Edits to a 72-residue minibinder against an Hpt domain-containing protein

The target is an Hpt domain-containing protein from Roseobacteraceae, shown here as a sequence that may be one domain of it. Hpt domains relay phosphate groups in bacterial signalling.

Target sequence: MTKDIIDPTVFEELCAAMGEDFVRELAATFLDDAENMFAELKGSVKNQDADTYRRAAHSIKSNAQTFGAITLSEQARDIELSGEIDGAAVDVLRATFDQTATALTGLLNG

Starting binder, the first template: MKKKKSKKLRKLKREFRREIREFYKKFPDSDDKQFNKRINIFKAIVKDNYNPKMIEKAEDYFEKVKEEREKQ

Backbone model:
């Protein structure tokens, strides 16, 4: 169900390659930046702006892949590739992001 | 506002991307998996981020990575 929120193998390999302190700083920056990404994504739904919709989804997907956030990445990819603007899919993605943020914070403070 | 921010962001990304490329050329350890993985992570960060704060943090850390590599 939610075991794939953060892939521990990917996350541990990131920490080994870059150092835990840097991953902590990068994760904090990602979590803050995600507010801008979701603002753009939600705005693109409101404005029916397909280019912004795909670009914002792509950014979320790529950042999620960096941290091993499998479910978030898969949902963002589906949004990026769908060809149709879907506000409900964005709401689901936001909920998954909130779970991802909790998991990242737990891994780095833990 | 978005266009102005996008122009500044593109310049920052271009400069950091060039910095990564030029440093990698100085140390052609293409078979060093750990070093190559670090380079690819920096490339991914600069490619896909739309927040200059993330790029600036990565760039600051890259300076430390460069210093460590030069000691080896």
């Amino acid at each position: 169900m939610t075991k794939d929120i953060i892939d521990p193998t990917v996350f541990e390999e990131l920490c080994a390659a870059m150092g835990e302190d840097f991953v902590r700083e990068l994760a904090a920056t990602f979590l803050d930046d995600a507010e801008n990404m979701f603002a753009e994504l939600k705005g693109s739904v409101k404005n029916q702006d397909a280019d912004t919709y795909r670009r914002a989804a792509h950014s979320i997907k790529s950042n999620a892949q960096t941290f091993g956030a499998i479910t978030l990445s898969e949902q963002a990819r589906d949004i990026e590739l769908s060809g149709e603007i879907d506000g409900a899919a964005v709401d689901v993605l936001r909920a998954t992001f909130d779970q991802t943020a909790t998991a990242l914070t737990g891994l780095l403070n833990g | 506002m978005k266009k102005k921010k996008s122009k500044k962001l593109r310049k920052l990304k271009r400069e950091f991307r060039r910095e990564i490329r030029e440093f990698y050329k100085k140390f052609p350890d293409s078979d060093d998996k750990q070093f190559n993985k670090r380079i690819n992570i920096f490339k991914a960060i600069v490619k896909d981020n739309y927040n200059p704060k993330m790029i600036e943090k990565a760039e600051d850390y890259f300076e430390k990575v460069k210093e460590e590599r030069e000691k080896q």

The site lies mostly on target helices. One stretch runs from Glu13 through Leu14, Ala17 and Met18 to Phe22, Glu25, Leu26, Thr29, Phe30 and Asp33; a second includes His58, Ser62, Asn63, Thr66 and Phe67. It is largely greasy, with acidic residues at Glu13, Glu25 and Asp33. The binder meets it with its second and third helices and the loop between them. Every structure and every verdict on binding below comes from computation, not from an experiment.

Each round makes its edits on the template, the best design so far, and compares the result with it.

Round 1. The edits are p.Ile45Met + p.Lys57Ala. Ile45, on binder helix 2, only grazes target Phe22 and Leu26; Lys57, on helix 3, lies against target Glu25. Relative to the template, p.Ile45Met + p.Lys57Ala probably binds worse, and the template stays. The model does not settle on a pose, so there are no new contacts to read. Alanine removes a positive charge that faced Glu25, which may contribute, but the two edits are not separated.

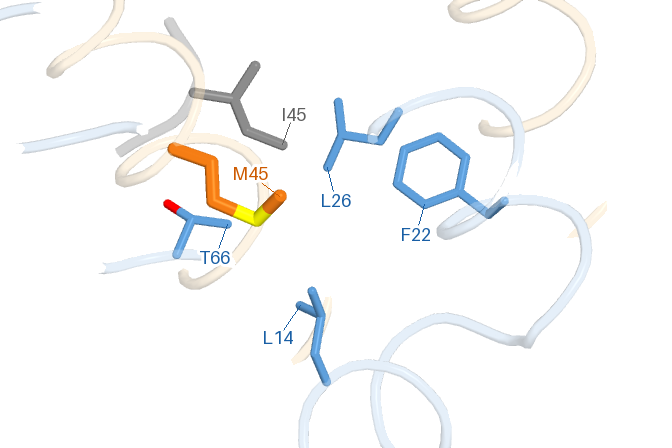
Close-up of p.Ile45Met, with the old side chain in gray, the new one in orange and target residues Leu14, Phe22, Leu26 and Thr66 in blue. Dashes in these pictures mark polar contacts in a single prediction; only those that persist from model to model count as bonds in the text.

Round 2. The edits are p.Tyr50Asp + p.Lys53His. Tyr50, in the binder loop, rests on target Arg55 and Ser59; Lys53, early in helix 3, brushes Thr29 and Asp32. Entry for p.Tyr50Asp + p.Lys53His; relative to the template, predicted binding persists about unchanged, so the template is kept. In the model Asp50 hydrogen-bonds to target His58, and its backbone hydrogen-bonds to Ser62, while His53 packs on and hydrogen-bonds to Asp33. The new polar contacts probably just offset those that are lost.

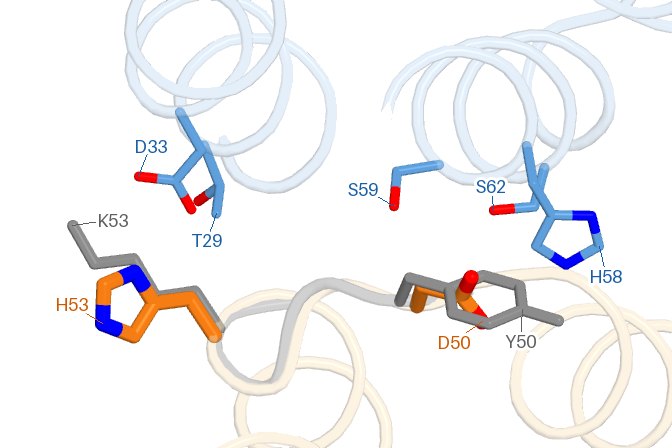
Close-up of p.Tyr50Asp + p.Lys53His, with the old binder laid onto the new pose and target residues Thr29, Asp33, His58, Ser59 and Ser62 drawn.

Round 3. The edits are p.Gln34Leu + p.Asn49Phe. Gln34, on helix 2, has only a marginal contact with target Ala16, and Asn49, in the loop, a similarly faint one with Asn63. Per the model, p.Gln34Leu + p.Asn49Phe probably boosts affinity for the target, and the pair becomes the new template. Leu34 now packs on Ala17, and Phe49 settles among Leu26, Asn63, Thr66 and Phe67. Greasy side chains likely suit these greasy surfaces better than polar ones, though the round cannot say which edit matters more.

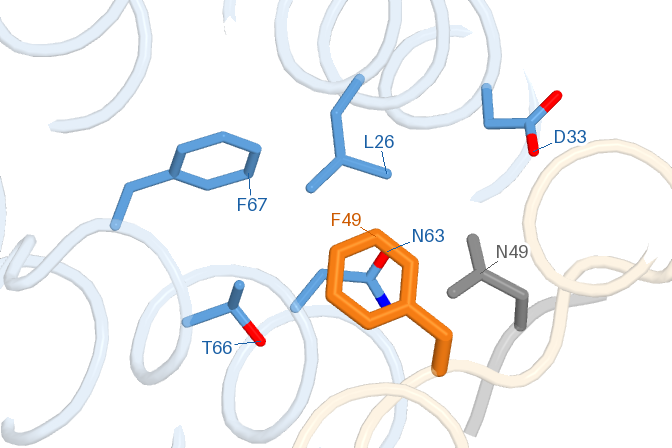
Close-up of p.Asn49Phe, with target residues Leu26, Asp33, Asn63, Thr66 and Phe67 drawn.

Round 4. The edit is p.Lys37Trp. Lys37, on helix 2, lies along target Ala17. Given p.Lys37Trp, the variant is expected to fall far short of the template in binding the target, and the template stays. No trustworthy pose comes out, so Trp37 has no contacts to report. Its large ring system may be too bulky for this close packing.

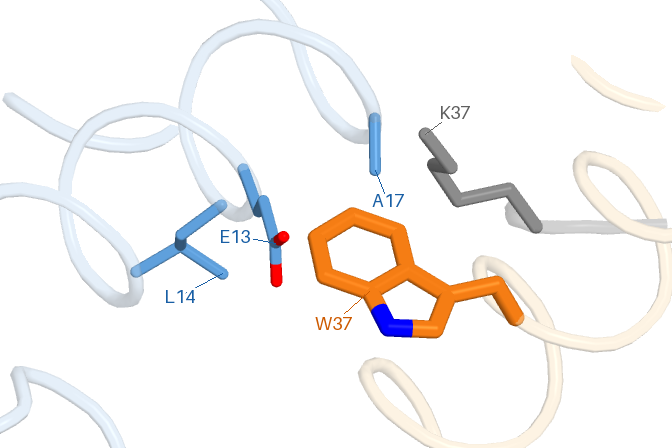
Close-up of p.Lys37Trp, with target residues Glu13, Leu14 and Ala17 drawn.

Round 5. The edits are p.Tyr50Arg + p.Met54His. In the current template Tyr50 hydrogen-bonds to target His58 and packs on His58 and Ser62; Met54, on helix 3, packs on Leu26 and Thr29. Relative to the template, p.Tyr50Arg + p.Met54His probably binds far worse, and it is not carried forward. The interface is not placed with confidence. Histidine is more polar than methionine and may sit poorly against Leu26, but the arginine could equally be at fault.

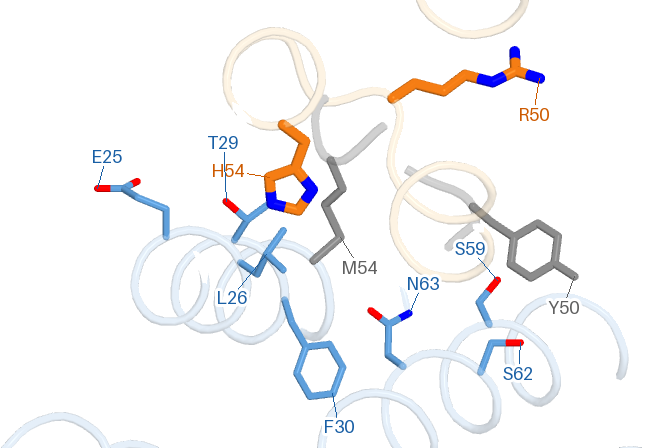
Close-up of p.Tyr50Arg + p.Met54His, with target residues Glu25, Leu26, Thr29, Phe30, Ser59, Ser62 and Asn63 drawn.

Round 6. The edit is p.Ala58Glu. Ala58, on helix 3, makes slight contact with target Phe22. Entry for p.Ala58Glu; relative to the template, predicted binding deteriorates sharply, and the template is unchanged. The model offers no dependable position for Glu58. A longer, charged side chain probably has no good place beside the aromatic Phe22.

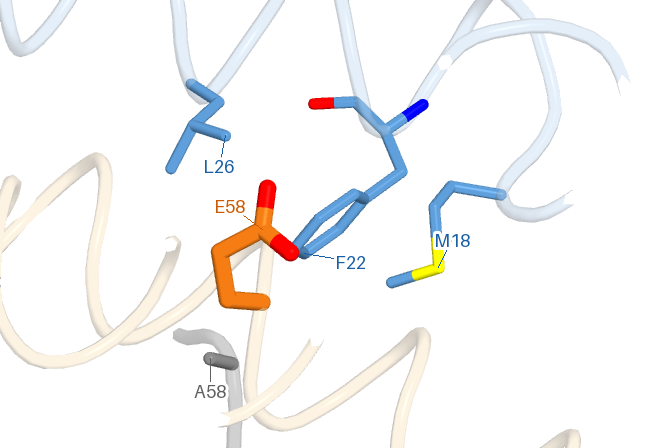
Close-up of p.Ala58Glu, with the variant laid onto the earlier design's pose and target residues Met18, Phe22 and Leu26 drawn.

Round 7. The edit is p.Asp48Asn. Asp48, near the end of helix 2, packs on target Ser62. Per the model, p.Asp48Asn probably does little to alter affinity for the target, and the template keeps its aspartate. Asn48 still packs on Ser62 and also hydrogen-bonds to it, while its backbone hydrogen-bonds to Asn63. The two side chains are nearly the same size and both polar, which likely explains why the swap is tolerated.

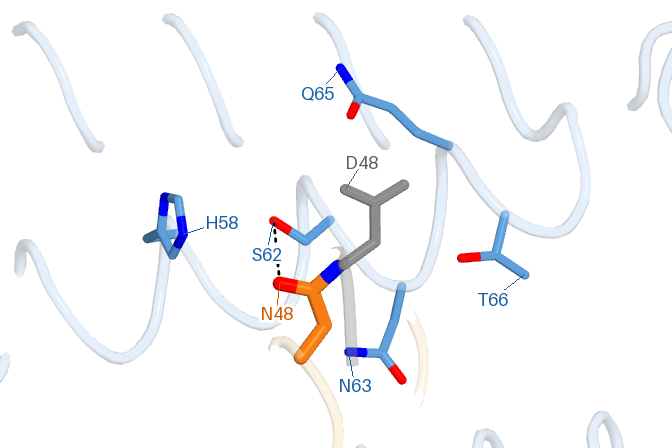
Close-up of p.Asp48Asn, with target residues His58, Ser62, Asn63, Gln65 and Thr66 drawn.

Round 8. The edits are p.Asp48Met + p.Lys57Val. Asp48 packs on target Ser62, and Lys57 has light contact with Phe22, Glu25 and Thr29. Given p.Asp48Met + p.Lys57Val, the variant is expected to fall far short of the template in binding the target, so the template stands. Neither new side chain is placed reliably. Both edits swap a charged residue for a greasy one, a poor match for Ser62 and Glu25 respectively, and either could be responsible.

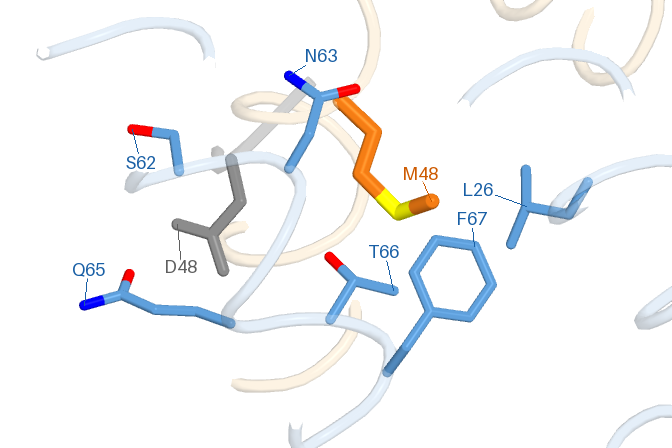
Close-up of p.Asp48Met, with the variant laid onto the earlier design's pose and target residues Leu26, Ser62, Asn63, Gln65, Thr66 and Phe67 drawn.

Round 9. The edits are p.Phe42Trp + p.Tyr50Pro. Phe42, on helix 2, packs on target Met18; Tyr50 packs on His58 and Ser62 and hydrogen-bonds to His58. Relative to the template, p.Phe42Trp + p.Tyr50Pro probably binds much worse, and the template is retained. The predicted complex is too uncertain to list contacts. Tryptophan may be too large for the space phenylalanine fills at Met18, but the proline arrives with it, so the cause stays open.

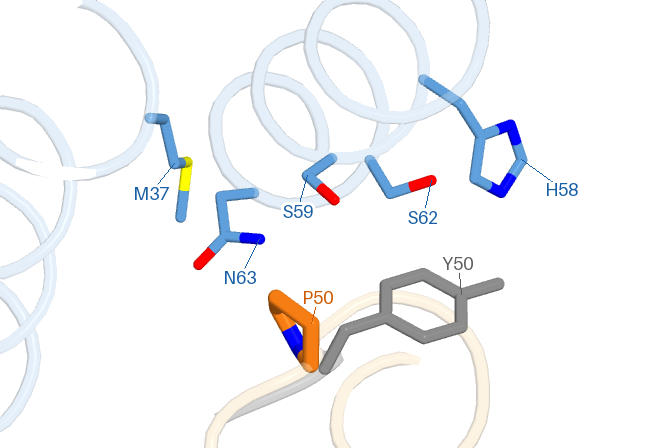
Close-up of p.Tyr50Pro, with the variant laid onto the earlier design's pose and target residues Met37, His58, Ser59, Ser62 and Asn63 drawn.

Round 10. The edit is p.Tyr61Ser. Tyr61, on helix 3, packs on target Met18 and Phe22, and its side chain hydrogen-bonds to the backbone of Met18. Entry for p.Tyr61Ser; relative to the template, predicted binding deteriorates by a wide margin, and the tyrosine stays. No firm pose remains. Serine is small and has no aromatic ring, so it probably cannot replace the packing on both residues.

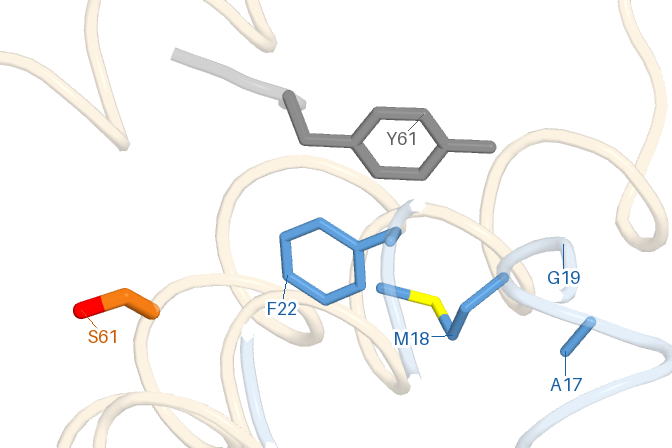
Close-up of p.Tyr61Ser, with the variant laid onto the earlier design's pose and target residues Ala17, Met18, Gly19 and Phe22 drawn.

Round 11. The edit is p.Arg38Glu. Arg38, on helix 2, packs on target Ala17, and its side chain hydrogen-bonds to that residue's backbone. Per the model, p.Arg38Glu probably lowers affinity for the target by a large amount, and the template is unchanged. The model cannot place Glu38 with any assurance. The edit reverses the charge and shortens the side chain, so the arginine's hydrogen bond is probably lost.

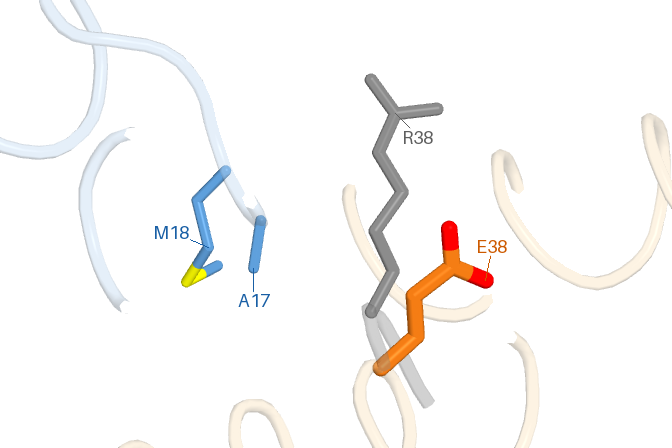
Close-up of p.Arg38Glu, with target residues Ala17 and Met18 drawn.

Round 12. The edit is p.Tyr50Val. Tyr50 still has its hydrogen bond to target His58 and its packing on His58 and Ser62. Given p.Tyr50Val, the variant is expected to surpass the template in binding the target, and it becomes the new template. Val50 has only a faint contact with Asp33. The listed contacts do not explain the gain: the edit gives up a hydrogen bond and packing and shows little in return.

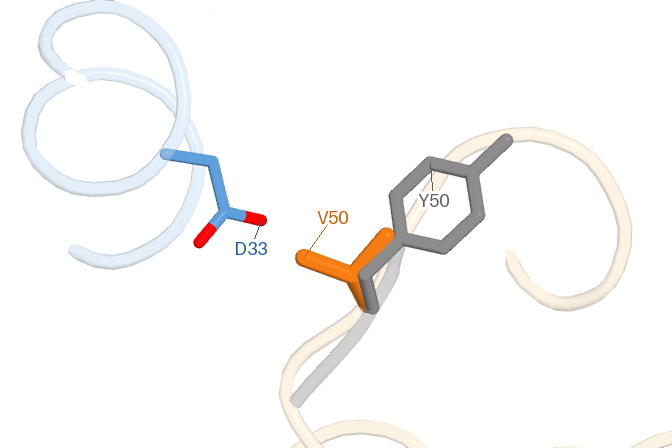
Close-up of p.Tyr50Val, with the old binder laid onto the new pose and target residue Asp33 drawn.

Round 13. The edits are p.Ser6Arg + p.Lys57Arg. Ser6, on helix 1, has no lasting contact with the target; Lys57 packs on target Glu25 and forms a salt bridge with it. Relative to the template, p.Ser6Arg + p.Lys57Arg is predicted to be the stronger binder, and the pair is carried forward as the new template. Arg57 keeps the salt bridge to Glu25 and now packs on Phe22 as well, while Arg6 still has no steady target contact. Arginine's larger side chain may help at position 57, but the share owed to position 6 is unknown.

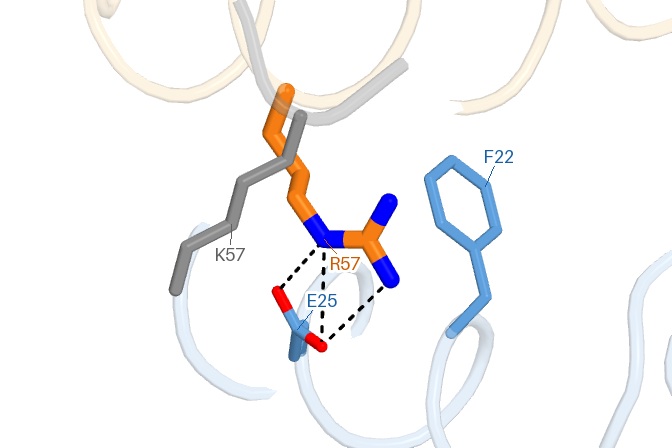
Close-up of p.Lys57Arg, with target residues Phe22 and Glu25 drawn.

Round 14. The edits are p.Lys2Ser + p.Asn51Thr. Lys2, near the start of helix 1, does not hold any target contact; Asn51, in the loop, packs on target Thr29. Entry for p.Lys2Ser + p.Asn51Thr; relative to the template, predicted binding deteriorates greatly, and the template stays. The pose is not resolved. One modest contact at Thr29 does not account for so large a drop, and the edits are not separated.

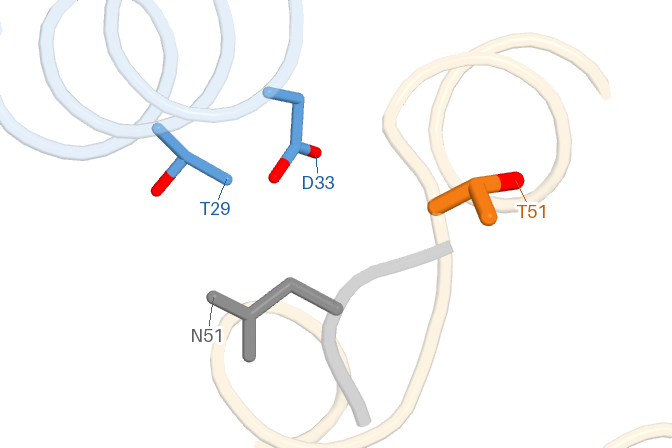
Close-up of p.Asn51Thr, with the variant laid onto the earlier design's pose and target residues Thr29 and Asp33 drawn.

Round 15. The edits are p.Ile55His + p.Tyr61Glu. Ile55, on helix 3, has no steady contact with the target; Tyr61 packs on target Met18 and Phe22 and hydrogen-bonds through its side chain to the Met18 backbone. Per the model, p.Ile55His + p.Tyr61Glu probably lowers affinity for the target severely, and neither edit is kept. No contacts can be assigned with confidence. Glutamate puts a charge where an aromatic ring met greasy residues, a likely contributor, though the histidine is not cleared.

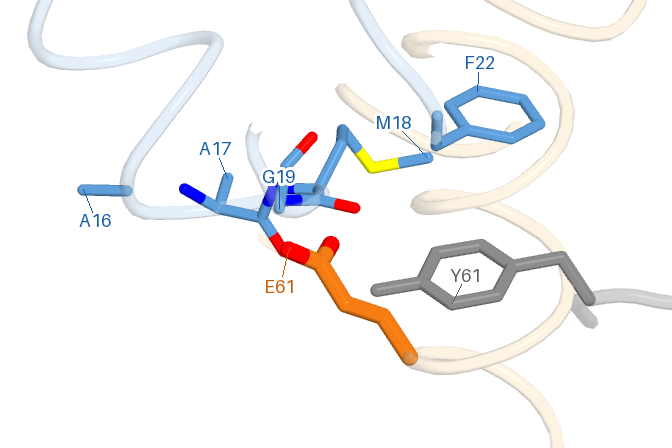
Close-up of p.Tyr61Glu, with the variant laid onto the earlier design's pose and target residues Ala16, Ala17, Met18, Gly19 and Phe22 drawn.

Round 16. The edit is p.Phe49Trp. Phe49, in the loop, packs on target Leu26, Thr29, Phe30 and Phe67. Given p.Phe49Trp, the variant is expected to fall far short of the template in binding the target, and phenylalanine remains. Trp49 gets no settled position. It is also aromatic but larger, so the space among these four residues is probably too tight for it.

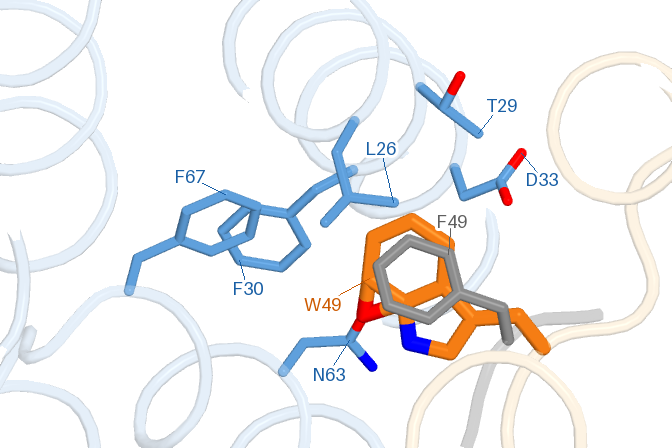
Close-up of p.Phe49Trp, with target residues Leu26, Thr29, Phe30, Asp33, Asn63 and Phe67 drawn.

Round 17. The edits are p.Asn51Thr + p.Tyr61Glu. Asn51 packs on target Thr29; Tyr61 holds Met18 and Phe22 as before. Relative to the template, p.Asn51Thr + p.Tyr61Glu probably binds far worse, and the template is unchanged. The model again leaves the interface undefined. Losing the tyrosine's ring for a charge is a plausible cause, but this pairing cannot show what the threonine does.

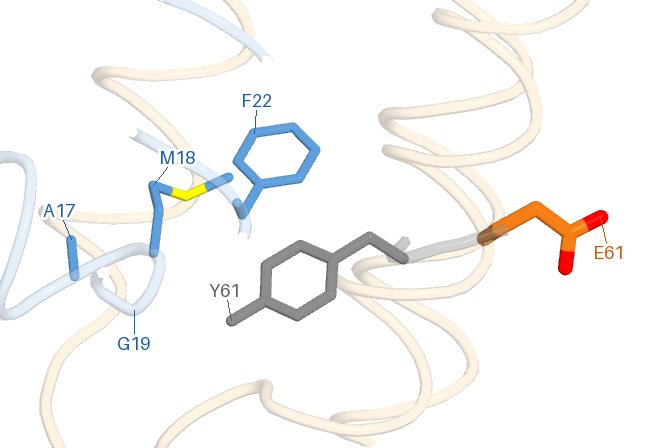
Close-up of p.Tyr61Glu, with the variant laid onto the earlier design's pose and target residues Ala17, Met18, Gly19 and Phe22 drawn.

Round 18. The edits are p.Asn51Thr + p.Lys53Arg. Asn51 packs on target Thr29, while Lys53 has no steady target contact in this template. Entry for p.Asn51Thr + p.Lys53Arg; relative to the template, predicted binding deteriorates heavily, and both original residues stay. No reliable contacts emerge. Lysine to arginine preserves the positive charge, and the contacts do not explain the size of the loss.

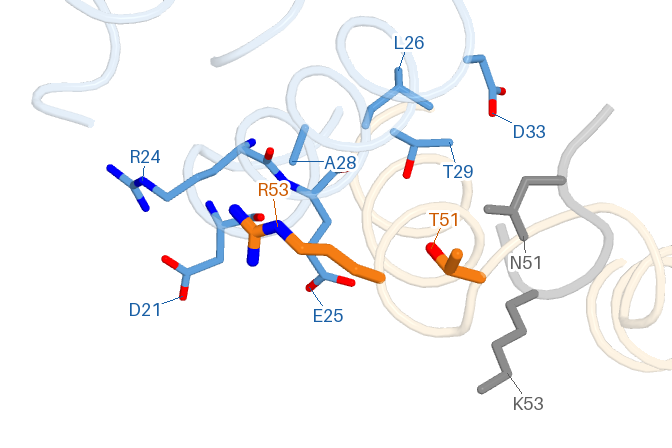
Close-up of p.Asn51Thr + p.Lys53Arg, with the variant laid onto the earlier design's pose and target residues Asp21, Arg24, Glu25, Leu26, Ala28, Thr29 and Asp33 drawn.

Round 19. The edits are p.Phe49Asp + p.Lys53Arg. Phe49 packs on target Leu26, Thr29, Phe30 and Phe67; Lys53 has no steady target contact. Per the model, p.Phe49Asp + p.Lys53Arg probably lowers affinity for the target drastically, and the template stands. The variant has no clear pose. A small charged side chain is a poor substitute for a ring among greasy residues, which probably matters here, though the arginine is changed too.

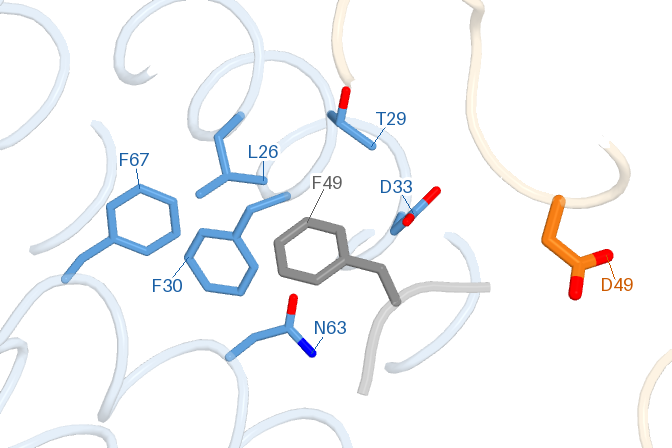
Close-up of p.Phe49Asp, with the variant laid onto the earlier design's pose and target residues Leu26, Thr29, Phe30, Asp33, Asn63 and Phe67 drawn.

The best design overall is the template left by round 13. It carries p.Ser6Arg + p.Gln34Leu + p.Asn49Phe + p.Tyr50Val + p.Lys57Arg and is predicted to bind far better than the starting binder.

Final binder: MKKKKRKKLRKLKREFRREIREFYKKFPDSDDKLFNKRINIFKAIVKDFVNPKMIERAEDYFEKVKEEREKQ

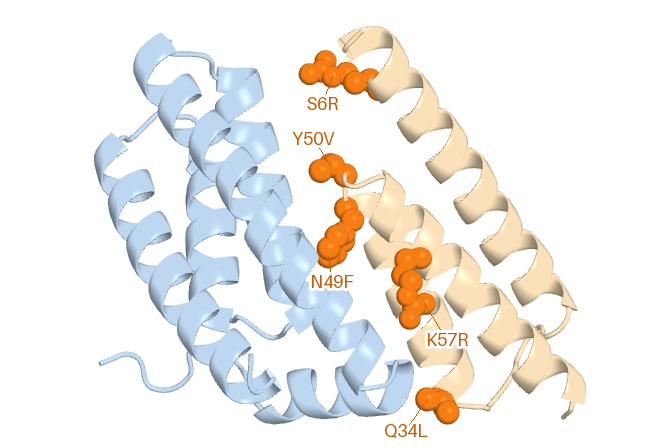
The whole final complex, with the target in pale blue, the binder in pale orange and the side chains that differ from the start as orange spheres.

What this target wants, as far as the predictions go, is a greasy, closely fitted centre with a few well-placed polar and charged contacts around it. Binder position 49 favors phenylalanine, which reaches target Leu26, Thr29, Phe30 and Phe67; tryptophan alone is predicted to be much worse, and aspartate fares badly in a pair. Position 61 favors tyrosine, which joins packing on Met18 and Phe22 to a hydrogen bond with the Met18 backbone. Serine alone loses heavily there, and glutamate does so in two pairs. Position 58 should stay small beside Phe22, since glutamate is strongly disfavored.

On helix 2, position 38 favors arginine over glutamate, and position 37 favors lysine over tryptophan; in the final model Lys37 also forms a salt bridge with Glu13. Leucine at 34 and arginine at 57 both belong to winning pairs, so their own shares are uncertain, but Arg57 has a clear partner in Glu25. Losing the positive charge at 57 accompanies a worse prediction both times, each time beside another edit. Position 48 accepts aspartate or asparagine near Ser62, while methionine is doubtful.

Other lessons are looser. Valine is favored at 50 for reasons the contacts do not show, a reminder that giving up a visible hydrogen bond need not cost predicted affinity. Asn51 is best left alone, since threonine appears in three heavily losing pairs, though never by itself. The predictions also favor keeping Phe42, Ile45 and Met54, whose replacements were tried only in losing pairs. Above all, they advise against oversized rings in the tight spots and acidic side chains against the greasy ones.